Nanobody swaps against a Vibrionaceae copper(I)-binding protein

The target is a copper(I)-binding protein from Vibrionaceae, and the sequence shown may be only one domain of it. Proteins of this kind commonly hold copper(I) with methionine and histidine side chains. The binder is a nanobody, a single antibody domain that makes contact mainly through three loops, CDR1, CDR2 and CDR3. None of the binders described here has been made or tested; their structures and their effects on binding are all predictions. Residues are numbered sequentially along each chain, not by an antibody scheme.

Target sequence: MTSFKSFVAAIAFMVAPFVHAHGEFFIHDAYARATAPGAPNSAAFMVIDNQSKVLKRVVSASTPAAKRVELHEHAMVDGMMEMRQIAQILVPKGEQVTLKPGGLHVMLFDLTQPLKVGEHISLTLNTADGHSLTKKIPVKSVMAGMKHHGKEMHANHE
Starting nanobody: EVQLAESGGGLVEPGGSLRLSCAASGRIGVIESMGWGRQAPGKQRELVATIFFDGSTKYVDSVKGRFTISRDNAKNTVYLQMNSLKPEDTAVYYCNALGWGGSGKSENSWGQGTQVTVSS

A model of the two together, with the target as the first chain:
């Protein structure tokens, strides 16, 4: 009885290039603070969402609306609150980082014009890996999202 | 540039309550947050309550649940409601504002202080 037919199935490992999709890093709920007349500075707030599989490091930001843009945090130093510049915002893989009042934020120094409610500004975030993300963000008032209860006790329907 | 005027301090028994007020004036457009610090004799001033422009608040642990900071934006005034006062709350209470100075560094402004004494 004759020889076995040996098929060595060559399993071709196709090494497909891993294309890192540009749509894996997002900005949500972004806004800039409206300014009072004569105020030279403002700030921007947002949720930074890293849906990629790598750590993202936001290292700078820019906008035509301001001459200087810095990444900042609130820190307690010797029992006192400070706002201070930081070199980067780390956004771990698959995570979100919230920039909010009292926390991490983007400072807009030396505004080219006052920021008025109902306007938008263009904000760019730059990551250390060379990506840029630009978004048009609304300008919101200081009192946006706050409830204010006046002394209208006589309007009680009970 | 930013002037802060406190009121509402006084002498109170343990378990009592006081309400402090602080009116801000001057260059208020540069203020990012307001708060209250206190300084007991022989101790450093400590910030005990802060309110940010979006209405969010932070407290030190020793006052959580007893002190409440609030703000009236129309009056540029912050309040500190102090309940269940203890002898260790005895201090000069200072209104605070955190904002931007001319150098691009943050700056704390402080009021003159108001004495709170908790004693029988």
């Amino acid at each position: 009885m004759t020889s076995f037919k040996s098929f060595v199935a060559a399993i071709a490992f196709m090494v497909a290039p891993f294309v890192h999709a540009h749509g894996e890093f997002f900005i949500h709920d972004a806004y800039a603070r409206a300014t009072a007349p004569g105020a030279p500075n403002s700030a921007a707030f947002m949720v930074i969402d890293n849906q990629s599989k790598v750590l993202k490091r936001v290292v700078s930001a820019s906008t035509p609306a301001a001459k200087r843009v810095e990444l900042h945090e609130h820190a307690m130093v010797d029992g006192m609150m400070e706002m201070r510049q930081i070199a980067q915002i780390l956004v771990p893989k698959g995570e979100q980082v919230t920039l909010k009042p009292g926390g991490l934020h983007v400072m807009l120094f030396d505004l080219t014009q006052p920021l008025k409610v109902g306007e938008h500004i263009s904000l760019t975030l730059n990551t250390a890996d060379g990506h840029s993300l630009t978004k048009k963000i609304p300008v919101k008032s200081v009192m946006a999202g706050m409830k204010h209860h006046g002394k209208e006790m006589h309007a009680n329907h009970e | 540039e930013v002037q802060l005027a406190e009121s509402g301090g006084g002498l109170v028994e343990p378990g009592g309550s006081l309400r402090l007020s602080c009116a801000a004036s001057g260059r208020i457009g540069v203020i990012e947050s307001m708060g209250w610090g206190r300084q007991a004799p022989g101790k450093q001033r400590e910030l005990v309550a802060t309110i940010f422009f979006d209405g969010s608040t932070k407290y030190v642990d020793s006052v959580k649940g007893r002190f409440t900071i609030s703000r009236d934006n129309a009056k540029n005034t912050v309040y500190l409601q102090m309940n269940s006062l203890k002898p260790e709350d005895t201090a000069v209470y200072y209104c605070n504002a955190l904002g931007w100075g001319g150098s691009g560094k943050s700056e704390n402004s402080w009021g003159q202080g108001t004495q709170v004494t908790v004693s029988s």

The site lies mostly on strands, with loops at its edges. Its middle is rich in methionine and histidine: His72, His74, Met81, Met83, His105 and Met107. Around this lie charged Arg33, Arg68 and Glu82, a loop from Pro37 to Pro40, and another at Pro101 and Gly102. In the starting model, the binder's CDR3 covers the middle: Trp100 lies against His72, Met83, Met107 and Phe109, while Ser106 and Asn108 hydrogen-bond to the backbone of Met83 and Met81. In CDR1, Glu32 forms a salt bridge with target Arg33. In CDR2, Phe52, Phe53 and Asp54 meet Pro101, and Lys58 hydrogen-bonds to the backbone of Gly102. In each trial below, swaps were made on the parent, the best design so far.

Trial 1. The swaps were Asp54Lys in CDR2 and Trp100Gln in CDR3. Predicted affinity was far lower, and the parent stayed. Asp54 had touched target Pro101, and Trp100 had covered His72, Met83, Met107 and Phe109. The model could not place the new binder reliably, so its contacts cannot be read. Glutamine lacks tryptophan's broad aromatic surface, which may have contributed, but the two swaps cannot be separated.

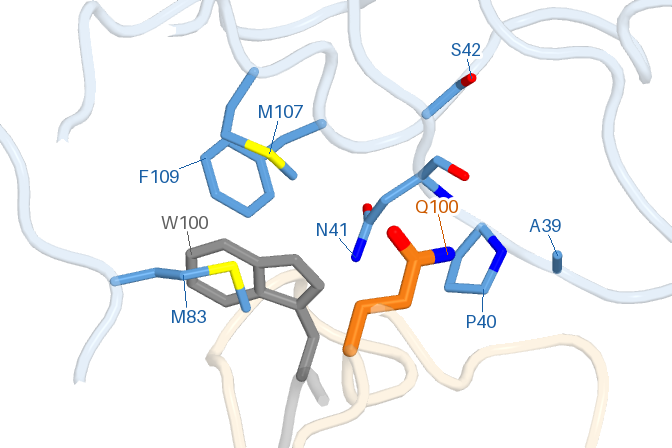
Trp100Gln, with the old side chain in gray, the new one in orange and target residues, including Met83, Met107 and Phe109, in blue. Dashes in these pictures mark polar contacts in a single prediction; some don't hold up in repeat predictions, and the text doesn't count them.

Trial 2. Asp54Phe in CDR2 was paired with Leu98Ala in CDR3. The outcome was again a far lower predicted affinity, leaving the parent unchanged. Leu98 had rested against target Met81, Glu82 and Met83, and Asp54 against Pro101. Alanine is much smaller than leucine and probably covers less of the methionines, though no dependable placement was available to show it, and the share of each swap is unknown.

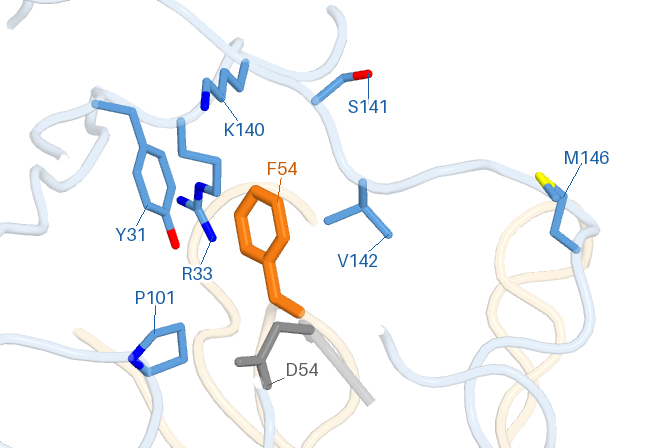
Asp54Phe, shown near target residues Arg33, Pro101, Lys140 and Val142.

Trial 3. Three swaps came together: Ile31Phe in CDR1, with Ser106Leu and Asn108Tyr in CDR3. Predicted affinity was far lower, so none was kept. Leu106 still touched Met83 but lost serine's hydrogen bond to that residue's backbone, as expected of a side chain with no polar group. Tyr108 kept the bond to the backbone of Met81 and added contact with Met80 and Met81. Phe31 found no lasting partner. The binder also moved as a whole, and Leu98 lost Met81 and Met83.

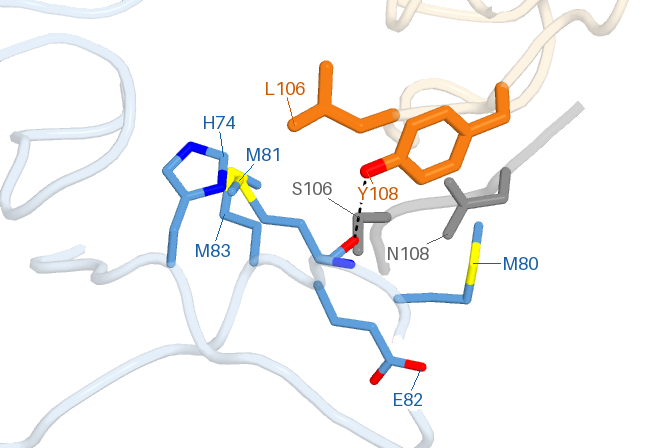
Ser106Leu and Asn108Tyr, shown with target residues Met80, Met81, Glu82 and Met83.

Trial 4. Asn108Leu was tried alone. Predicted affinity was lower, and the parent kept its asparagine. Asn108 had hydrogen-bonded to the backbone of target Met81; Leu108 touched Met80 instead. Leucine's side chain cannot hydrogen-bond, which probably accounts for part of the drop. A backbone bond between binder Leu47 and target Gly79 also disappeared.

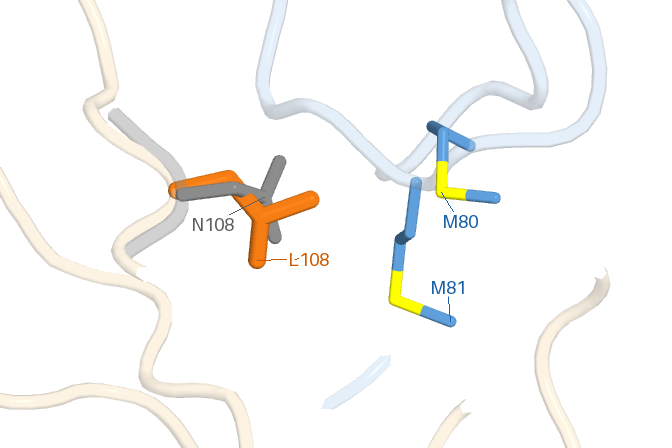
Asn108Leu, shown with target residues Met80 and Met81.

Trial 5. The swaps were Asp54Asn in CDR2 and Gly99Thr in CDR3. Together they gave a far lower predicted affinity, and the parent stood. Asn54 still touched Pro101, and Thr99, like the glycine before it, only grazed Met83. The binder shifted on the target, but these contacts do not explain so large a loss. Asparagine is close to aspartate in size but has no negative charge; whether that mattered is unresolved.

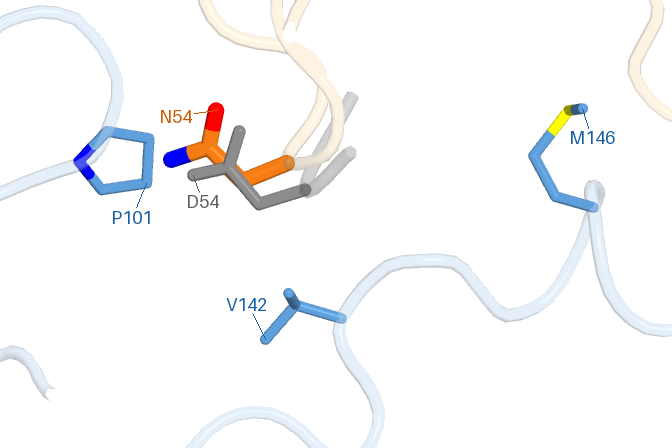
Asp54Asn, shown with target residues Pro101, Val142 and Met146.

Trial 6. Gly29Leu in CDR1 was joined to Asn108Leu in CDR3. Predicted affinity was far lower, and neither swap was carried forward. Gly29 had only grazed Ala36 and Ala39 on the target. The same Asn108Leu swap alone, in trial 4, cost less, so Leu29 appears to have added to the harm. With no trustworthy placement, the contacts cannot say how.

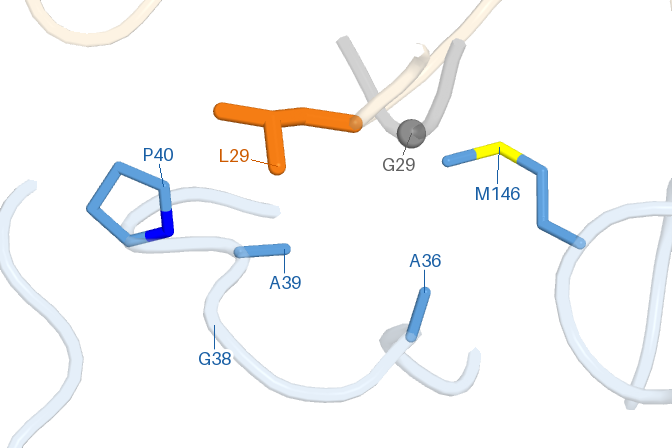
Gly29Leu, shown with target residues Ala36, Gly38, Ala39 and Pro40.

Trial 7. Gly29Gln in CDR1 was combined with Gly55Leu in CDR2. Predicted affinity was higher, and both swaps entered the parent. Gln29 settled against target Ala39, and Leu55 against Met143, where the glycines had made only slight contact. Nearby, Val30 reached Pro40, Phe53 reached Tyr31, and Lys58 touched Gly102. Glycine has no side chain, so the added surface is a likely reason, though the two swaps were not tested apart.

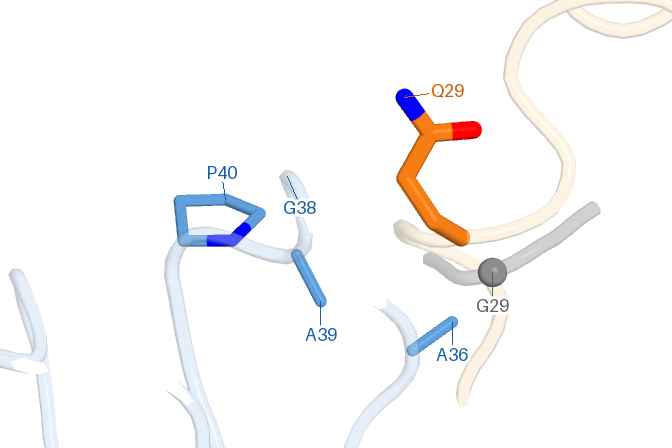
Gly29Gln, shown with target residues Ala36, Gly38, Ala39 and Pro40.

Trial 8. The swaps were Val30His in CDR1 and Phe52Gly in CDR2. Predicted affinity was far lower, so the parent kept Val30 and Phe52. Val30 had touched Pro40, while Phe52 had spanned His74, Met81, Pro101 and Gly102. Glycine at 52 removes that whole aromatic side chain, a plausible cause, but His30 changed at the same time and the new binder could not be placed with confidence.

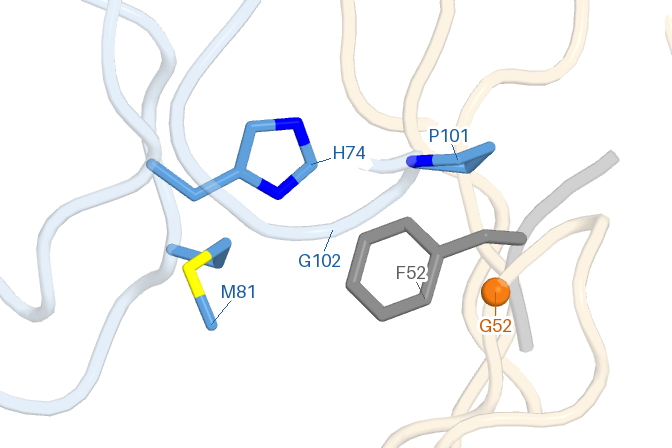
Phe52Gly, shown with target residues His74, Met81, Pro101 and Gly102.

Trial 9. Leu98Phe in CDR3 was the only swap. It lowered predicted affinity, and Leu98 remained. Phe98 kept Met81 and Glu82 and gained His74, but gave up Met83. Binder Glu32 lost its salt bridge with target Arg33 and its contact with Met83, gaining a hydrogen bond to His74. Losing the pairing of opposite charges probably outweighed the gains.

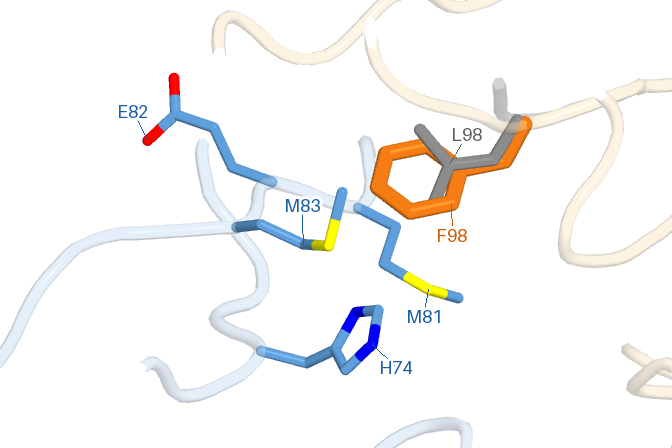
Leu98Phe, shown with target residues His74, Met81, Glu82 and Met83.

Trial 10. Trp100Tyr, also in CDR3, was made alone. Predicted affinity was higher, and Tyr100 joined the parent. It kept every contact of the tryptophan, with His72, Met83, Met107 and Phe109, and added hydrogen bonds to His72 and His105. An aromatic side chain that is also polar seems to suit this mix of methionine and histidine. The one listed loss was Phe53's contact with Tyr31.

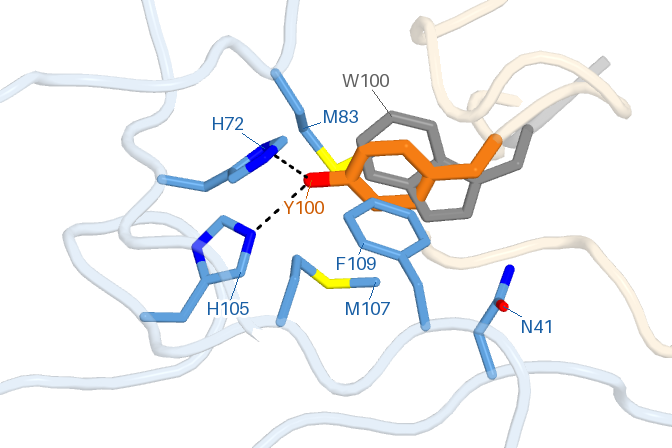
Trp100Tyr, shown with target residues His72, Met83, His105, Met107 and Phe109.

Trial 11. Phe53Trp in CDR2 came with Gly102Pro and Gly104Phe in CDR3. With all three, predicted affinity was higher, and all three were carried forward. Trp53 kept Arg33 and Val142, added Tyr31 and Ser141, and left Phe45 and Pro101. Phe104 lay against Arg68, Phe109 and Asp110, which glycine had at most grazed. Pro102 touched nothing lasting. The larger aromatic surface is a reasonable explanation, but the credit cannot be divided.

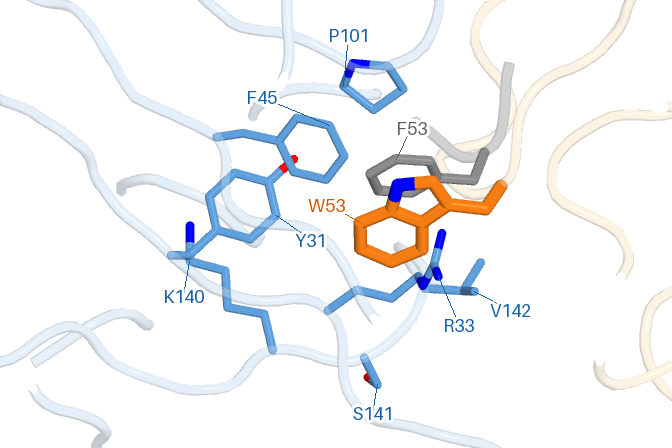
Phe53Trp, shown with target residues Tyr31, Arg33, Ser141 and Val142.

Trial 12. Three CDR3 swaps were made: Gly99Glu, Tyr100Trp and Ser106Gly. Predicted affinity was far lower, and the parent held. In a shifted placement, Trp100 kept Met107 but left His72, Met83, His105 and Phe109 for Arg33, Ser42 and Ala43. Glu99 gained no lasting contact. Gly106, having no side chain, could not replace serine's bond to the backbone of Met83. That loss probably hurt, though it was one change among several.

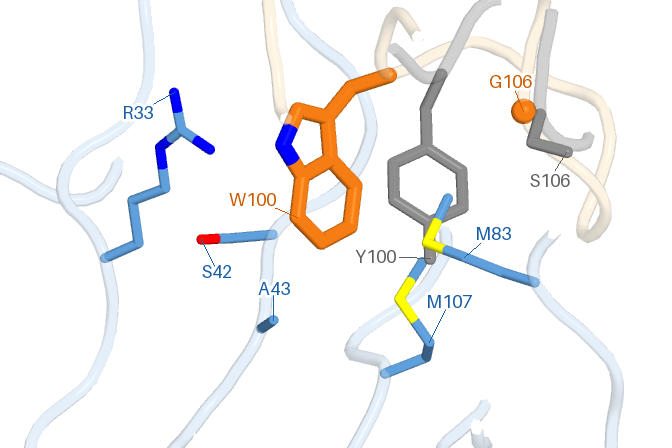
Tyr100Trp and Ser106Gly, shown with target residues Arg33, Ser42, Ala43, Met83 and Met107.

Trial 13. The swaps were Asp54Ser and Leu55Gln in CDR2, and Ser106Arg in CDR3. Predicted affinity was far lower, and nothing was kept. In the parent, Asp54 touched Pro101, Leu55 touched Val142, and Ser106 both touched Met83 and bonded to its backbone. No reliable placement emerged, so this trial alone cannot show which swap did the damage.

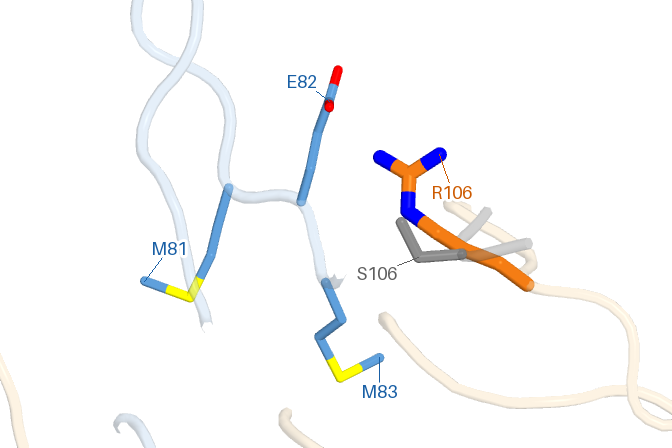
Ser106Arg, shown with target residues Met81, Glu82 and Met83.

Trial 14. Thr50Val in CDR2 was paired with Ser106Glu in CDR3. Predicted affinity was lower, so the parent was retained. Val50 gained contact with Met81. Glu106 kept the hydrogen bond to the backbone of Met83 but also lay against Glu82, and two negative charges side by side are probably unfavorable. Tyr100 lost its bond to His105, and Asn108 its bond to the backbone of Met81.

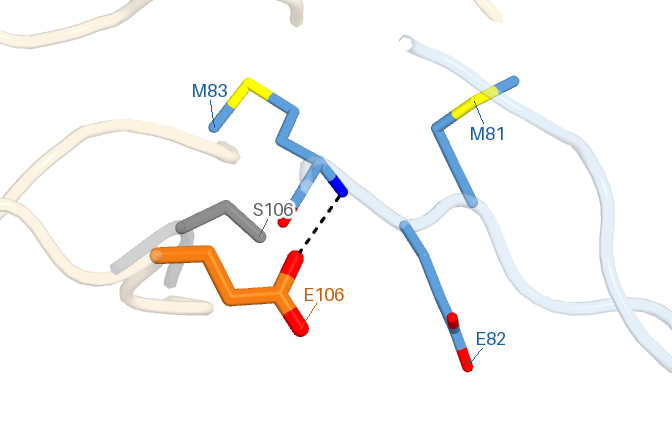
Ser106Glu, shown with target residues Met81, Glu82 and Met83.

Trial 15. Gln29Met in CDR1, Asp54Trp in CDR2 and Phe104Pro in CDR3 were tried together. Predicted affinity was far lower, and the parent was unchanged. Gln29 had touched Gly38 and Ala39, Asp54 had touched Pro101, and Phe104 had covered Arg68, Phe109 and Asp110. Proline is smaller and not aromatic, so it probably covers less there, but the placement was too uncertain to confirm this or to separate the swaps.

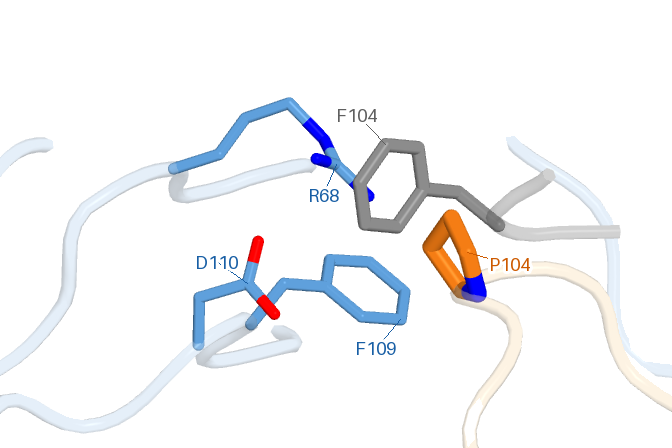
Phe104Pro, shown with target residues Arg68, Phe109 and Asp110.

Trial 16. The swaps were Val30Ile in CDR1, with Leu98Ile and Tyr100Asn in CDR3. The result was a far lower predicted affinity, and the parent stayed. Ile98 kept leucine's contacts with Met81 and Met83. Ile30 moved from Pro40 to Asn41 and Ser42. Asn100 kept Met83 and Phe109 but lost His72, Met107 and both hydrogen bonds to histidine. Asparagine's smaller, non-aromatic side chain is a likely contributor, though not an isolated one.

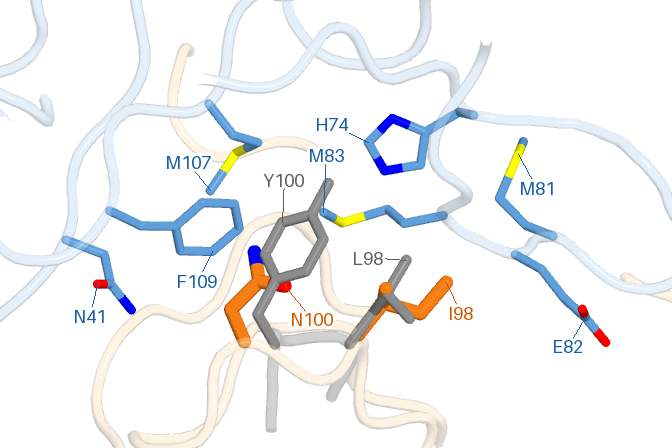
Leu98Ile and Tyr100Asn, shown with target residues His74, Met81, Met83, Met107 and Phe109.

Trial 17. Ser106Arg was made alone. Predicted affinity was far lower, and Ser106 was kept. Arg106 still touched Met83 and bonded to its backbone, but it also lay against target Arg84, where two positive charges probably repel. Elsewhere, Lys58 lost its bond to the backbone of Gly102, Tyr100 its bond to His105, and Asn108 its bond to the backbone of Met81.

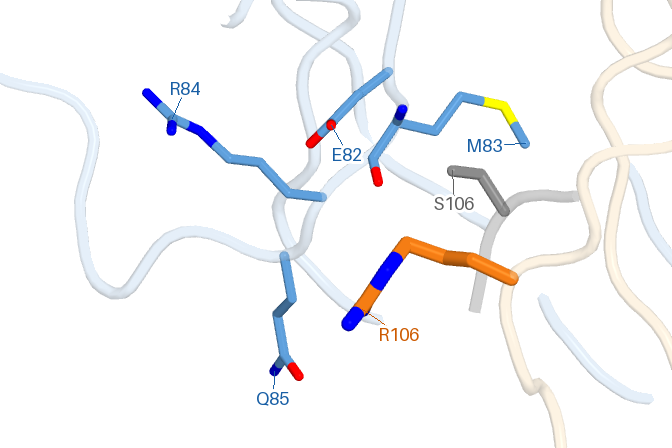
Ser106Arg, shown with target residues Glu82, Met83, Arg84 and Gln85.

The best design overall is the parent left by trial 11. It carries Gly29Gln, Phe53Trp, Gly55Leu, Trp100Tyr, Gly102Pro and Gly104Phe, and its predicted affinity is far higher than that of the starting nanobody.

Final nanobody: EVQLAESGGGLVEPGGSLRLSCAASGRIQVIESMGWGRQAPGKQRELVATIFWDLSTKYVDSVKGRFTISRDNAKNTVYLQMNSLKPEDTAVYYCNALGYGPSFKSENSWGQGTQVTVSS

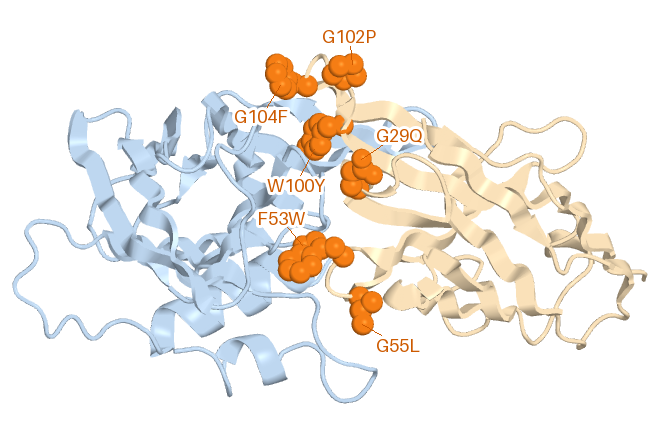
The whole final complex, with the target in pale blue, the binder in pale orange and the side chains that differ from the start as orange spheres.

What does this target want from a binder? At the methionine and histidine center, the predictions favor a polar aromatic side chain at position 100: tyrosine did better than tryptophan in a direct comparison, and the groups that brought in glutamine or asparagine fared far worse. Beside it, leucine at 98 suits Met81 and Met83; phenylalanine alone was worse, and alanine and isoleucine appeared only in losing groups.

Position 106 calls for a small, polar, uncharged side chain that bonds to the backbone of Met83. Arginine alone was far worse, and leucine, glycine and glutamate all came in groups that lost. Position 108 favors asparagine, bonded to the backbone of Met81; leucine alone was worse.

At the edges, the predictions favor filling space: glutamine at 29 and leucine at 55 beside the loops, tryptophan at 53 near Arg33 and Val142, and phenylalanine at 104 against Arg68 and Phe109. These arrived in groups, so their separate worth is uncertain. Leucine at 29 looks harmful. Phe52 and Asp54 are best left alone: every group that replaced either one scored far lower, though neither was tested by itself. Glu32 should stay free to pair with Arg33.

The main things to avoid are charge at 106, loss of the backbone hydrogen bonds at 106 and 108, and small or non-aromatic side chains at 100.